# Mutating a minibinder against a Micrococcales antitoxin-domain protein

The target was the antitoxin Xre/MbcA/ParS-like toxin-binding domain-containing protein from Micrococcales.

Target sequence: MTLSIREITRRLNAGLGPTLVAGLAGAKDARISREWSKHDGPVPGPAEAKQLAFAYEQWRRVVEVEGEQVARLWFTGGNPWLGDYAPVTAIREDRFKQVNAAAQALIDDANHR

Starting binder sequence: MSEPLRIRFRLVADRDGQRYYVPRVLNASGPLTDEQYDEVNARTWLYSQAVRREWLAERRRRR

Predicted structure:
């Protein structure tokens, strides 16, 4: 069964921190990512839900090969596959295919070490 | 109290003179603070730009 968007958001908040999670979803209010994770909080809209779910998929992939510290640095560091933008910025701009490719490059390198 | 962070860089990819480096903090005793994450990313960027300048200079010599 697919994880709920609230649980996805909770896990992202724990790994990236709620400020970054609000940012990758384009939210004006940095507090909204905490509210999305609550049982009785607002539900993210469809665009934000896609960004959150996509970010969680990439988070899991990178954590598996590099651990949480490197994964967080990866999400916020400039990336040549993304024209020197960070993955969080690229996700905010819905550039999912490019972010997926950037994550795959890191995973491929980790698997050949 | 505040010892400077020691960072080791691992080259992951090289694309047209752009090098992607994965930092690893060597002297962290626990989770990094938000400020420390920002510092590590900034130092990784500066490192990658310094390496890029050397790569571009070498490319010009070889032409």
């Amino acid at each position: 069964m697919t994880l709920s968007i609230r649980e996805i958001t909770r896990r992202l908040n724990a790994g990236l921190g709620p400020t970054l999670v609000a940012g990758l979803a384009g939210a004006k209010d940095a507090r909204i990512s905490r509210e999305w994770s609550k049982h009785d909080g607002p539900v993210p809209g469809p665009a934000e839900a896609k960004q959150l779910a996509f970010a969680y998929e990439q988070w899991r992939r990178v954590v598996e090969v590099e651990g949480e510290q490197v994964a967080r640095l990866w999400f916020t560091g400039g990336n040549p596959w993304l024209g020197d933008y960070a993955p969080v910025t690229a996700i905010r701009e819905d550039r999912f295919k490019q972010v997926n490719a950037a994550a795959q490059a890191l995973i491929d390198d980790a698997n050949h070490r | 109290m505040s010892e400077p962070l020691r960072i080791r860089f691992r080259l992951v990819a090289d694309r047209d003179g752009q090098r992607y480096y994965v930092p690893r903090v060597l002297n962290a005793s626990g989770p990094l603070t938000d400020e420390q994450y920002d510092e590590v990313n900034a130092r990784t960027w500066l490192y990658s730009q310094a390496v890029r300048r050397e790569w571009l200079a070498e490319r010009r010599r070889r032409r």

All structures and effects on binding described here are computed predictions, presumably reasonable but never measured.

## The strands and the helix

The Q18E/Y20W mutant was compared with the starting binder, the first working design, and its predicted binding was judged worse. On the binder's second strand, Y20 had rested against target W74, N79, P80 and W81. Tryptophan kept most of that, trading target N79 for L106. Binder Q18 had lain on target P80, whereas glutamate sat near target D84. Repulsion between these acids may have hurt, though the larger ring could also have contributed.

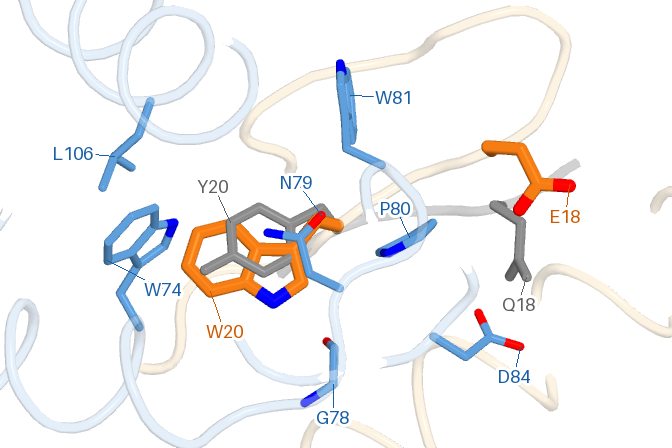
Y20W and Q18E near target W74, P80, W81 and D84, with old side chains gray, new ones orange and target residues blue. Dashes in these pictures mark polar contacts in a single prediction; the text goes by what most predictions agree on, which may be fewer bonds.

Put simply, R10Q/Y37L/N41R was predicted to make the binder stick far less tightly. R10, on the first strand, had formed salt bridges with target E66 and D109. On the binder's helix, Y37 had covered target Q69, R72 and L73, and N41 had hydrogen-bonded to target T76. The mutant could not be placed reliably, so its contacts were unknown.

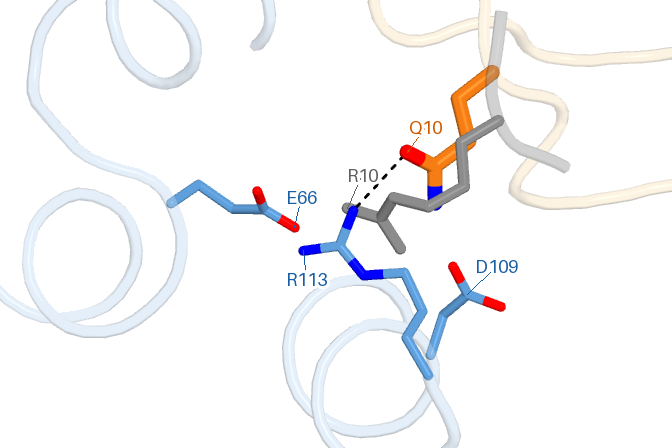
R10Q with target E66, D109 and R113.

Per the model, Y37H/N41V probably impaired recognition of the target severely. No dependable complex emerged, even with binder R10 intact. Histidine offers less surface to the target helix around L73, and a valine side chain cannot hydrogen-bond to target T76; either loss might have mattered.

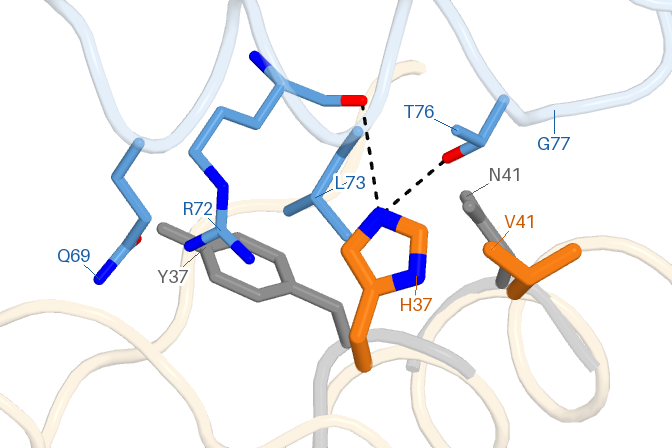
Y37H and N41V with target Q69, R72, L73 and T76.

The modeling suggested that R10Y/V40F greatly loosened binding relative to the working design. The binder's position became uncertain. Tyrosine removed the charge facing target E66 and D109, while phenylalanine may have been too bulky where binder V40 had met target L73.

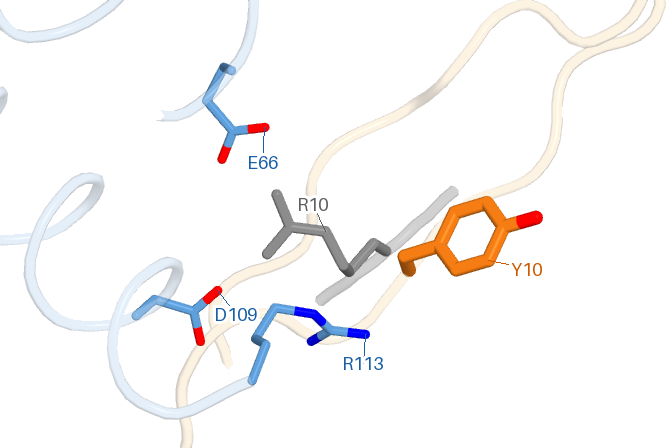
R10Y, superposed on the earlier design's pose, with target E66, D109 and R113.

Applied to the working design, R10E alone disfavored predicted binding. The salt bridges to target E66 and D109 disappeared, and glutamate found no lasting partner. This acidic patch presumably preferred a positive side chain, despite the target's own R113 nearby.

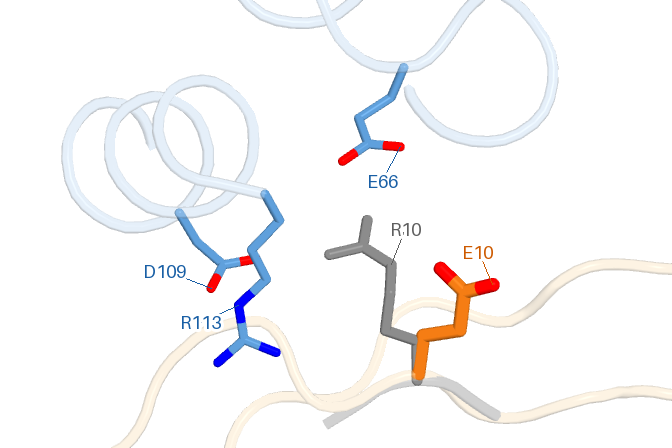
R10E with target E66, D109 and R113.

## The second strand, loop and helix

The R19P/V22L mutant was weighed against the working design, and its predicted binding was judged better. Binder V22 had only grazed target V70 and L106, whereas leucine settled against target E66, V70 and W74. Position 19 went from no stable contact to brushing target P80. Backbone hydrogen bonds also appeared from binder A13 to target D109 and from binder V25 to target Q69. Leucine's longer reach plausibly filled a largely hydrophobic patch, although proline's share could not be separated. Both mutations were carried forward.

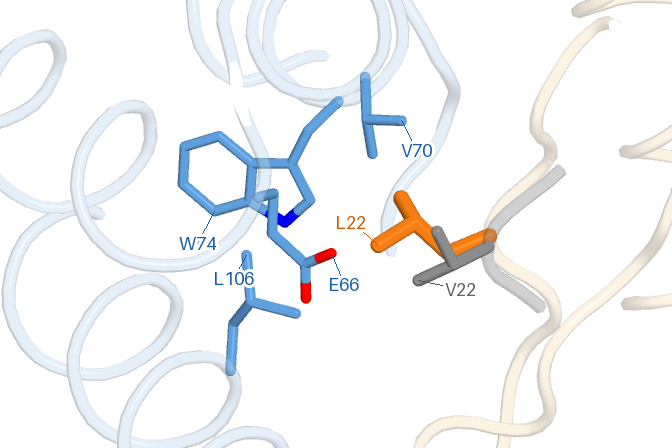
V22L with target E66, V70, W74 and L106.

In short, Q18K/L32V/D34R was expected to give a much weaker grip on the target. Binder Q18 had touched target P80, L32 in the loop had leaned on target Q69, and D34 had paired with target R72. No trustworthy arrangement was found, but setting one arginine opposite another was a likely liability.

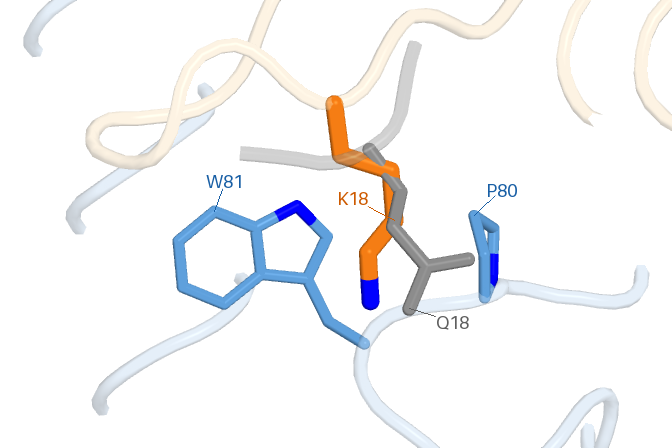
Q18K, superposed on the earlier design's pose, with target P80 and W81.

According to the model, V40F/W45Y probably did serious harm to recognition. Binder V40 had sat on target L73, and W45 on target G78 and D84; the mutant's contacts could not be assigned. Both mutants containing V40F fared badly, consistent with crowding at target L73, though neither isolated it.

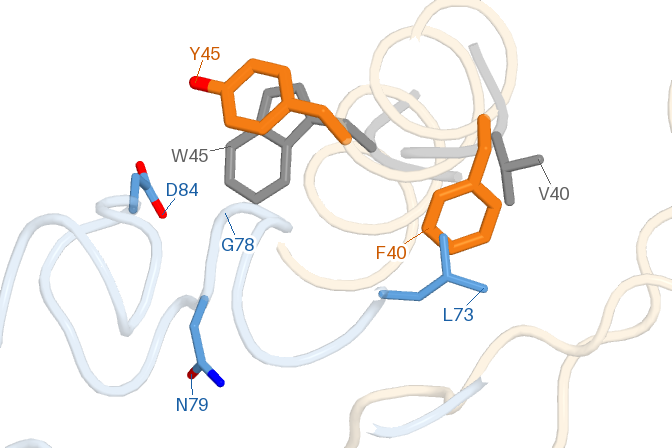
V40F and W45Y, superposed on the earlier design's pose, with target L73, G78, N79 and D84.

## Around target W81 and R72

The modeled complex suggested that D14R tightened binding relative to the working design. Aspartate had lain against target W81, which arginine hardly reached, so direct contact did not explain the gain. The first strand may have resettled: binder A13 now met target W81 and R15 met target P80, while A13 lost its backbone hydrogen bond to target D109. D14R was kept.

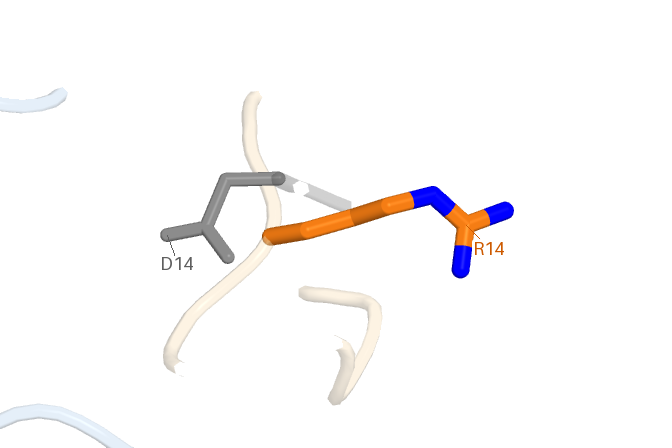
D14R, with the old binder superposed on the new pose and no target residue near enough to draw.

Introduced into the working design, R15Y/W45A/Y47H favored predicted binding. Binder Y15 lay on target P80 and W81 just as arginine had, and an aromatic ring may suit those rings better. Helix positions 45 and 47 had no persistent contact immediately before or after. Binder G30 gained a backbone hydrogen bond to target Q69, while Y20 lost a hydrogen bond to target N79. No single mutation could be credited, and all three were carried forward.

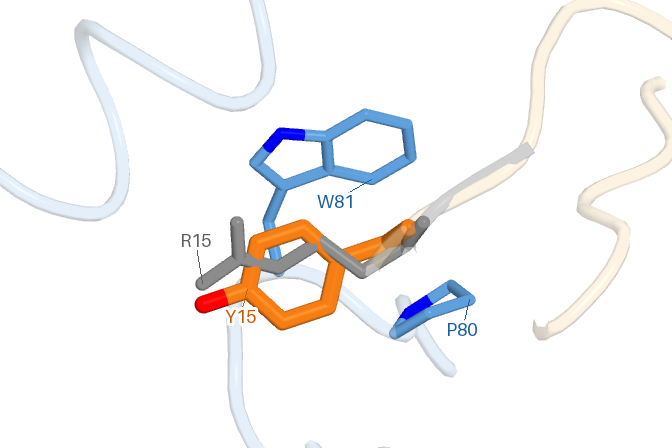
R15Y with target P80 and W81.

The D34E mutant was compared with the working design, and its predicted binding was judged about equivalent. Either acid formed the salt bridge to target R72, suggesting that charge mattered more than length. The working design kept D34.

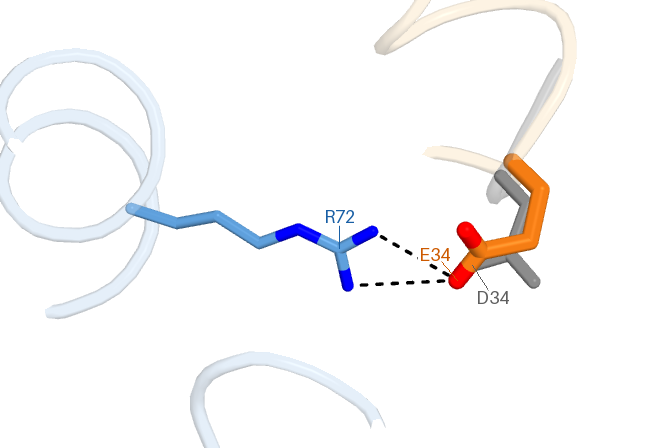
D34E with target R72.

Put simply, R14Y was predicted to make the binder hold on far less tightly. Binder R14 had only skimmed target W81, and the mutant had no reliable placement, so the contacts left this large effect unexplained.

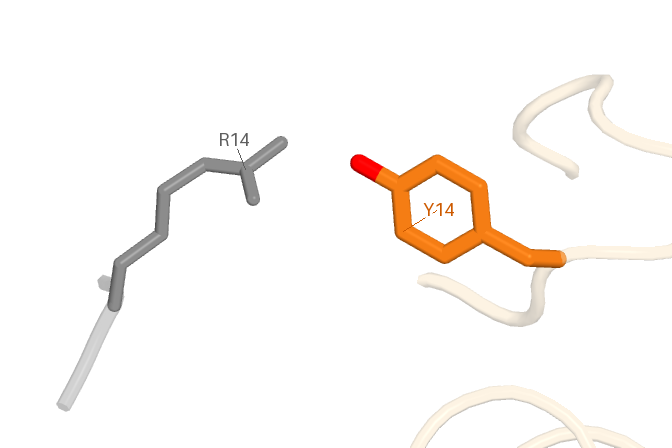
R14Y, superposed on the earlier design's pose, with no target residue near enough to draw.

Per the model, Y15R/D16P/Y20L probably impaired recognition badly. Binder L20 retained only target P80, giving up tyrosine's contacts with W74, N79 and W81. Binder R15 kept target W81 but lost P80, and loop position 16 still made no lasting contact. Removing the aromatic rings was a plausible cause, though proline might also have distorted the loop.

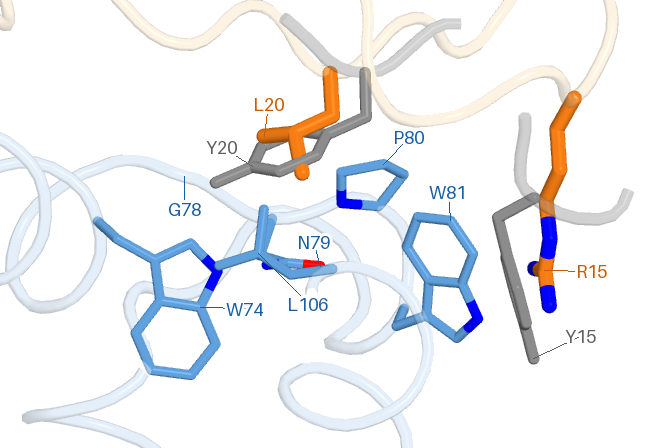
Y20L and Y15R with target W74, N79, P80 and W81.

## Along the target helix and acidic patch

The modeled complex indicated that V25E loosened binding greatly. Binder V25 had nestled against target Q69 and hydrogen-bonded to it through the backbone; glutamate did neither. Binder R10 also lost its salt bridges, with R24 now pairing with target D109, and Y20 left target W74. The new charge appeared to shift the strands across the target.

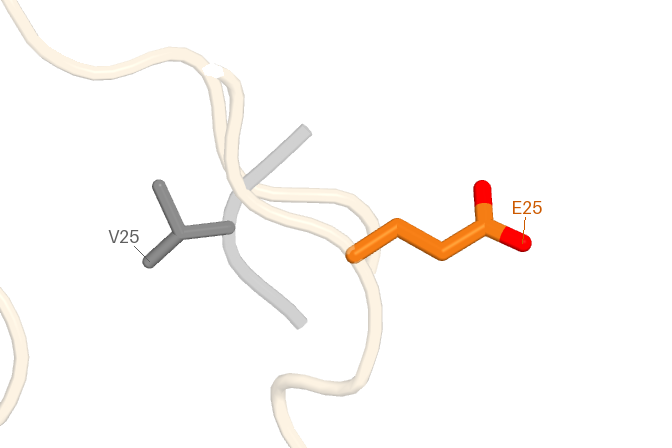
V25E, with the old binder superposed on the new pose and no target residue near enough to draw.

Applied to the working design, P23Y strongly disfavored predicted binding. Binder P23 had shared target L73 with Y37 and V40. The mutant yielded no credible complex, perhaps because this cluster had no room for tyrosine, or because proline had shaped the strand.

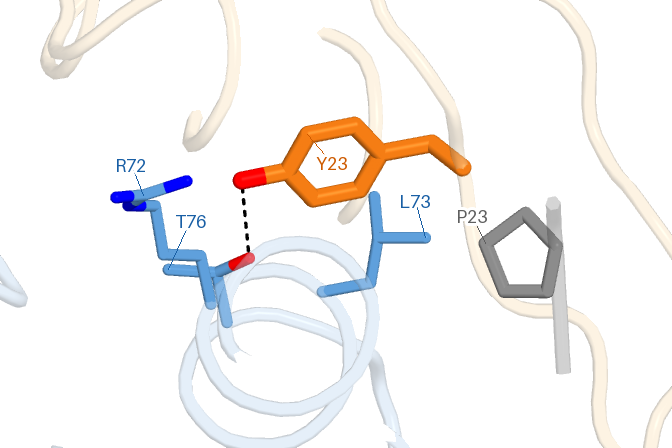
P23Y with target R72, L73 and T76.

The R10E/Y15V mutant was set against the working design, and its predicted binding was judged far worse. Binder E10 paired with target R113 in place of arginine's bridges to E66 and D109, while V15 still touched target P80 and W81. The new ion pair apparently could not make up for the lost bridges, the smaller side chain at 15, or both.

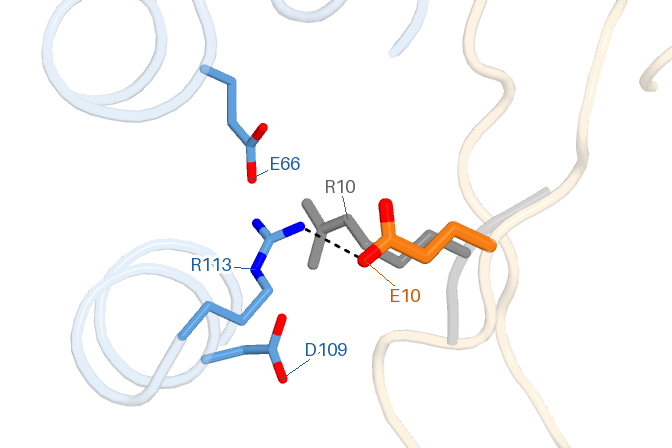
R10E beside target E66, D109 and R113.

In plain terms, R10V/A28Y/L32Y was expected to make the binder stick less tightly. Binder V10 no longer engaged the acidic patch. In the loop, Y28 lost alanine's faint contact with target Q69, and Y32 simply took over leucine's contact there. The added rings seemingly did too little to offset the missing charge.

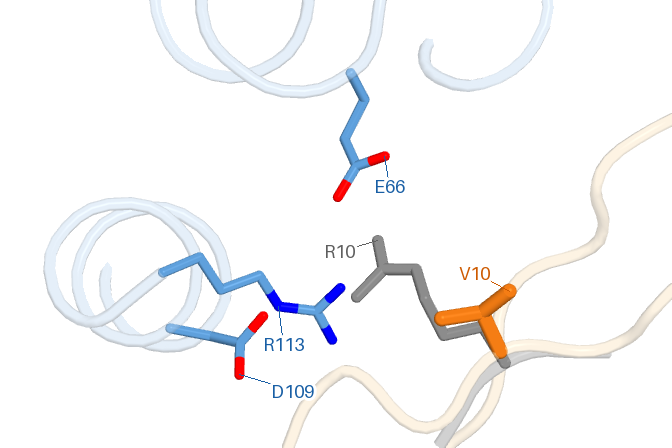
R10V with target E66, D109 and R113.

By the model's account, R10E/L22I/R24E probably weakened recognition severely. Binder L22 had fitted against target E66, V70, W74 and L106, R24 had grazed V70, and R10 had bridged the target's acids. The mutant's position was unresolved. Turning both arginines into glutamates near target E66 and D109 presumably caused repulsion, and isoleucine's branching may also have fitted poorly.

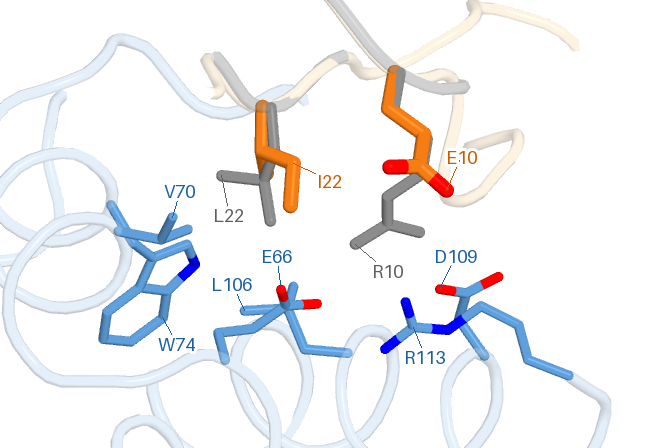
L22I and R10E, superposed on the earlier design's pose, with target E66, V70, W74, L106, D109 and R113.

The modeled complex suggested that N41K loosened binding greatly versus the working design. Lysine lay on target L73 and gave up asparagine's hydrogen bond to target T76. Contacts elsewhere went too, including binder R10 with target D109 and binder Q18 with target D84, so the short amide may have helped position the whole binder.

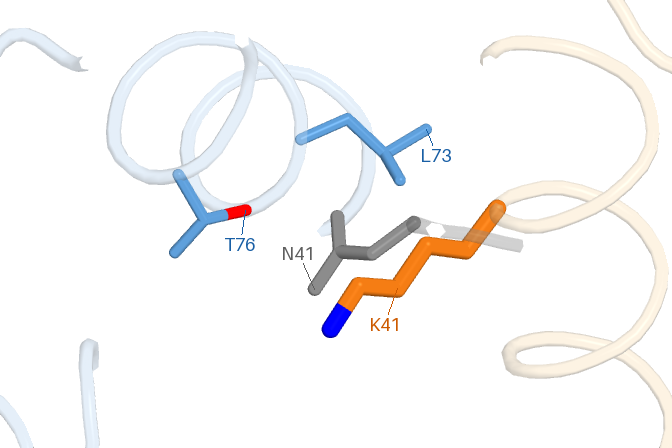
N41K with target L73 and T76.

## What the target asked of a binder

The best design combined R19P/V22L, D14R and R15Y/W45A/Y47H, and was predicted to bind far better than the start, with a confidently modeled interface.

Final sequence: MSEPLRIRFRLVARYDGQPYYLPRVLNASGPLTDEQYDEVNARTALHSQAVRREWLAERRRRR

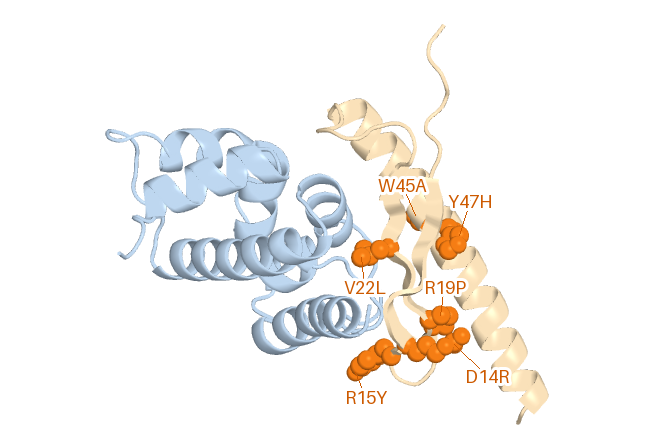
The final complex, with the target pale blue, the binder pale orange and side chains that differ from the start as orange spheres.

On the binder's strands, the predictions favored arginine at 10 facing target E66 and D109, and tyrosine at 20 across target W74, N79, P80 and W81. Leucine at 22 against target V70, W74 and L106, and tyrosine at 15 on target P80 and W81, also seemed suitable, though each arrived with other mutations. Arginine at 14 was preferred to aspartate or tyrosine despite minimal contact.

Along the target helix, they favored binder P23, Y37 and V40 around target L73, backbone hydrogen bonds from binder V25 and G30 to target Q69, asparagine at 41 for target T76, and either acid at 34 for target R72. In the final model, binder Q18 and R52 partnered target D84.

The predictions argued against glutamate at binder positions 10 or 25, tyrosine at 14 or 23, and lysine at 41. With less certainty, since these came only in combinations, they also discouraged phenylalanine at 40, a positive charge at 34, and replacing the tyrosines at 20 or 37.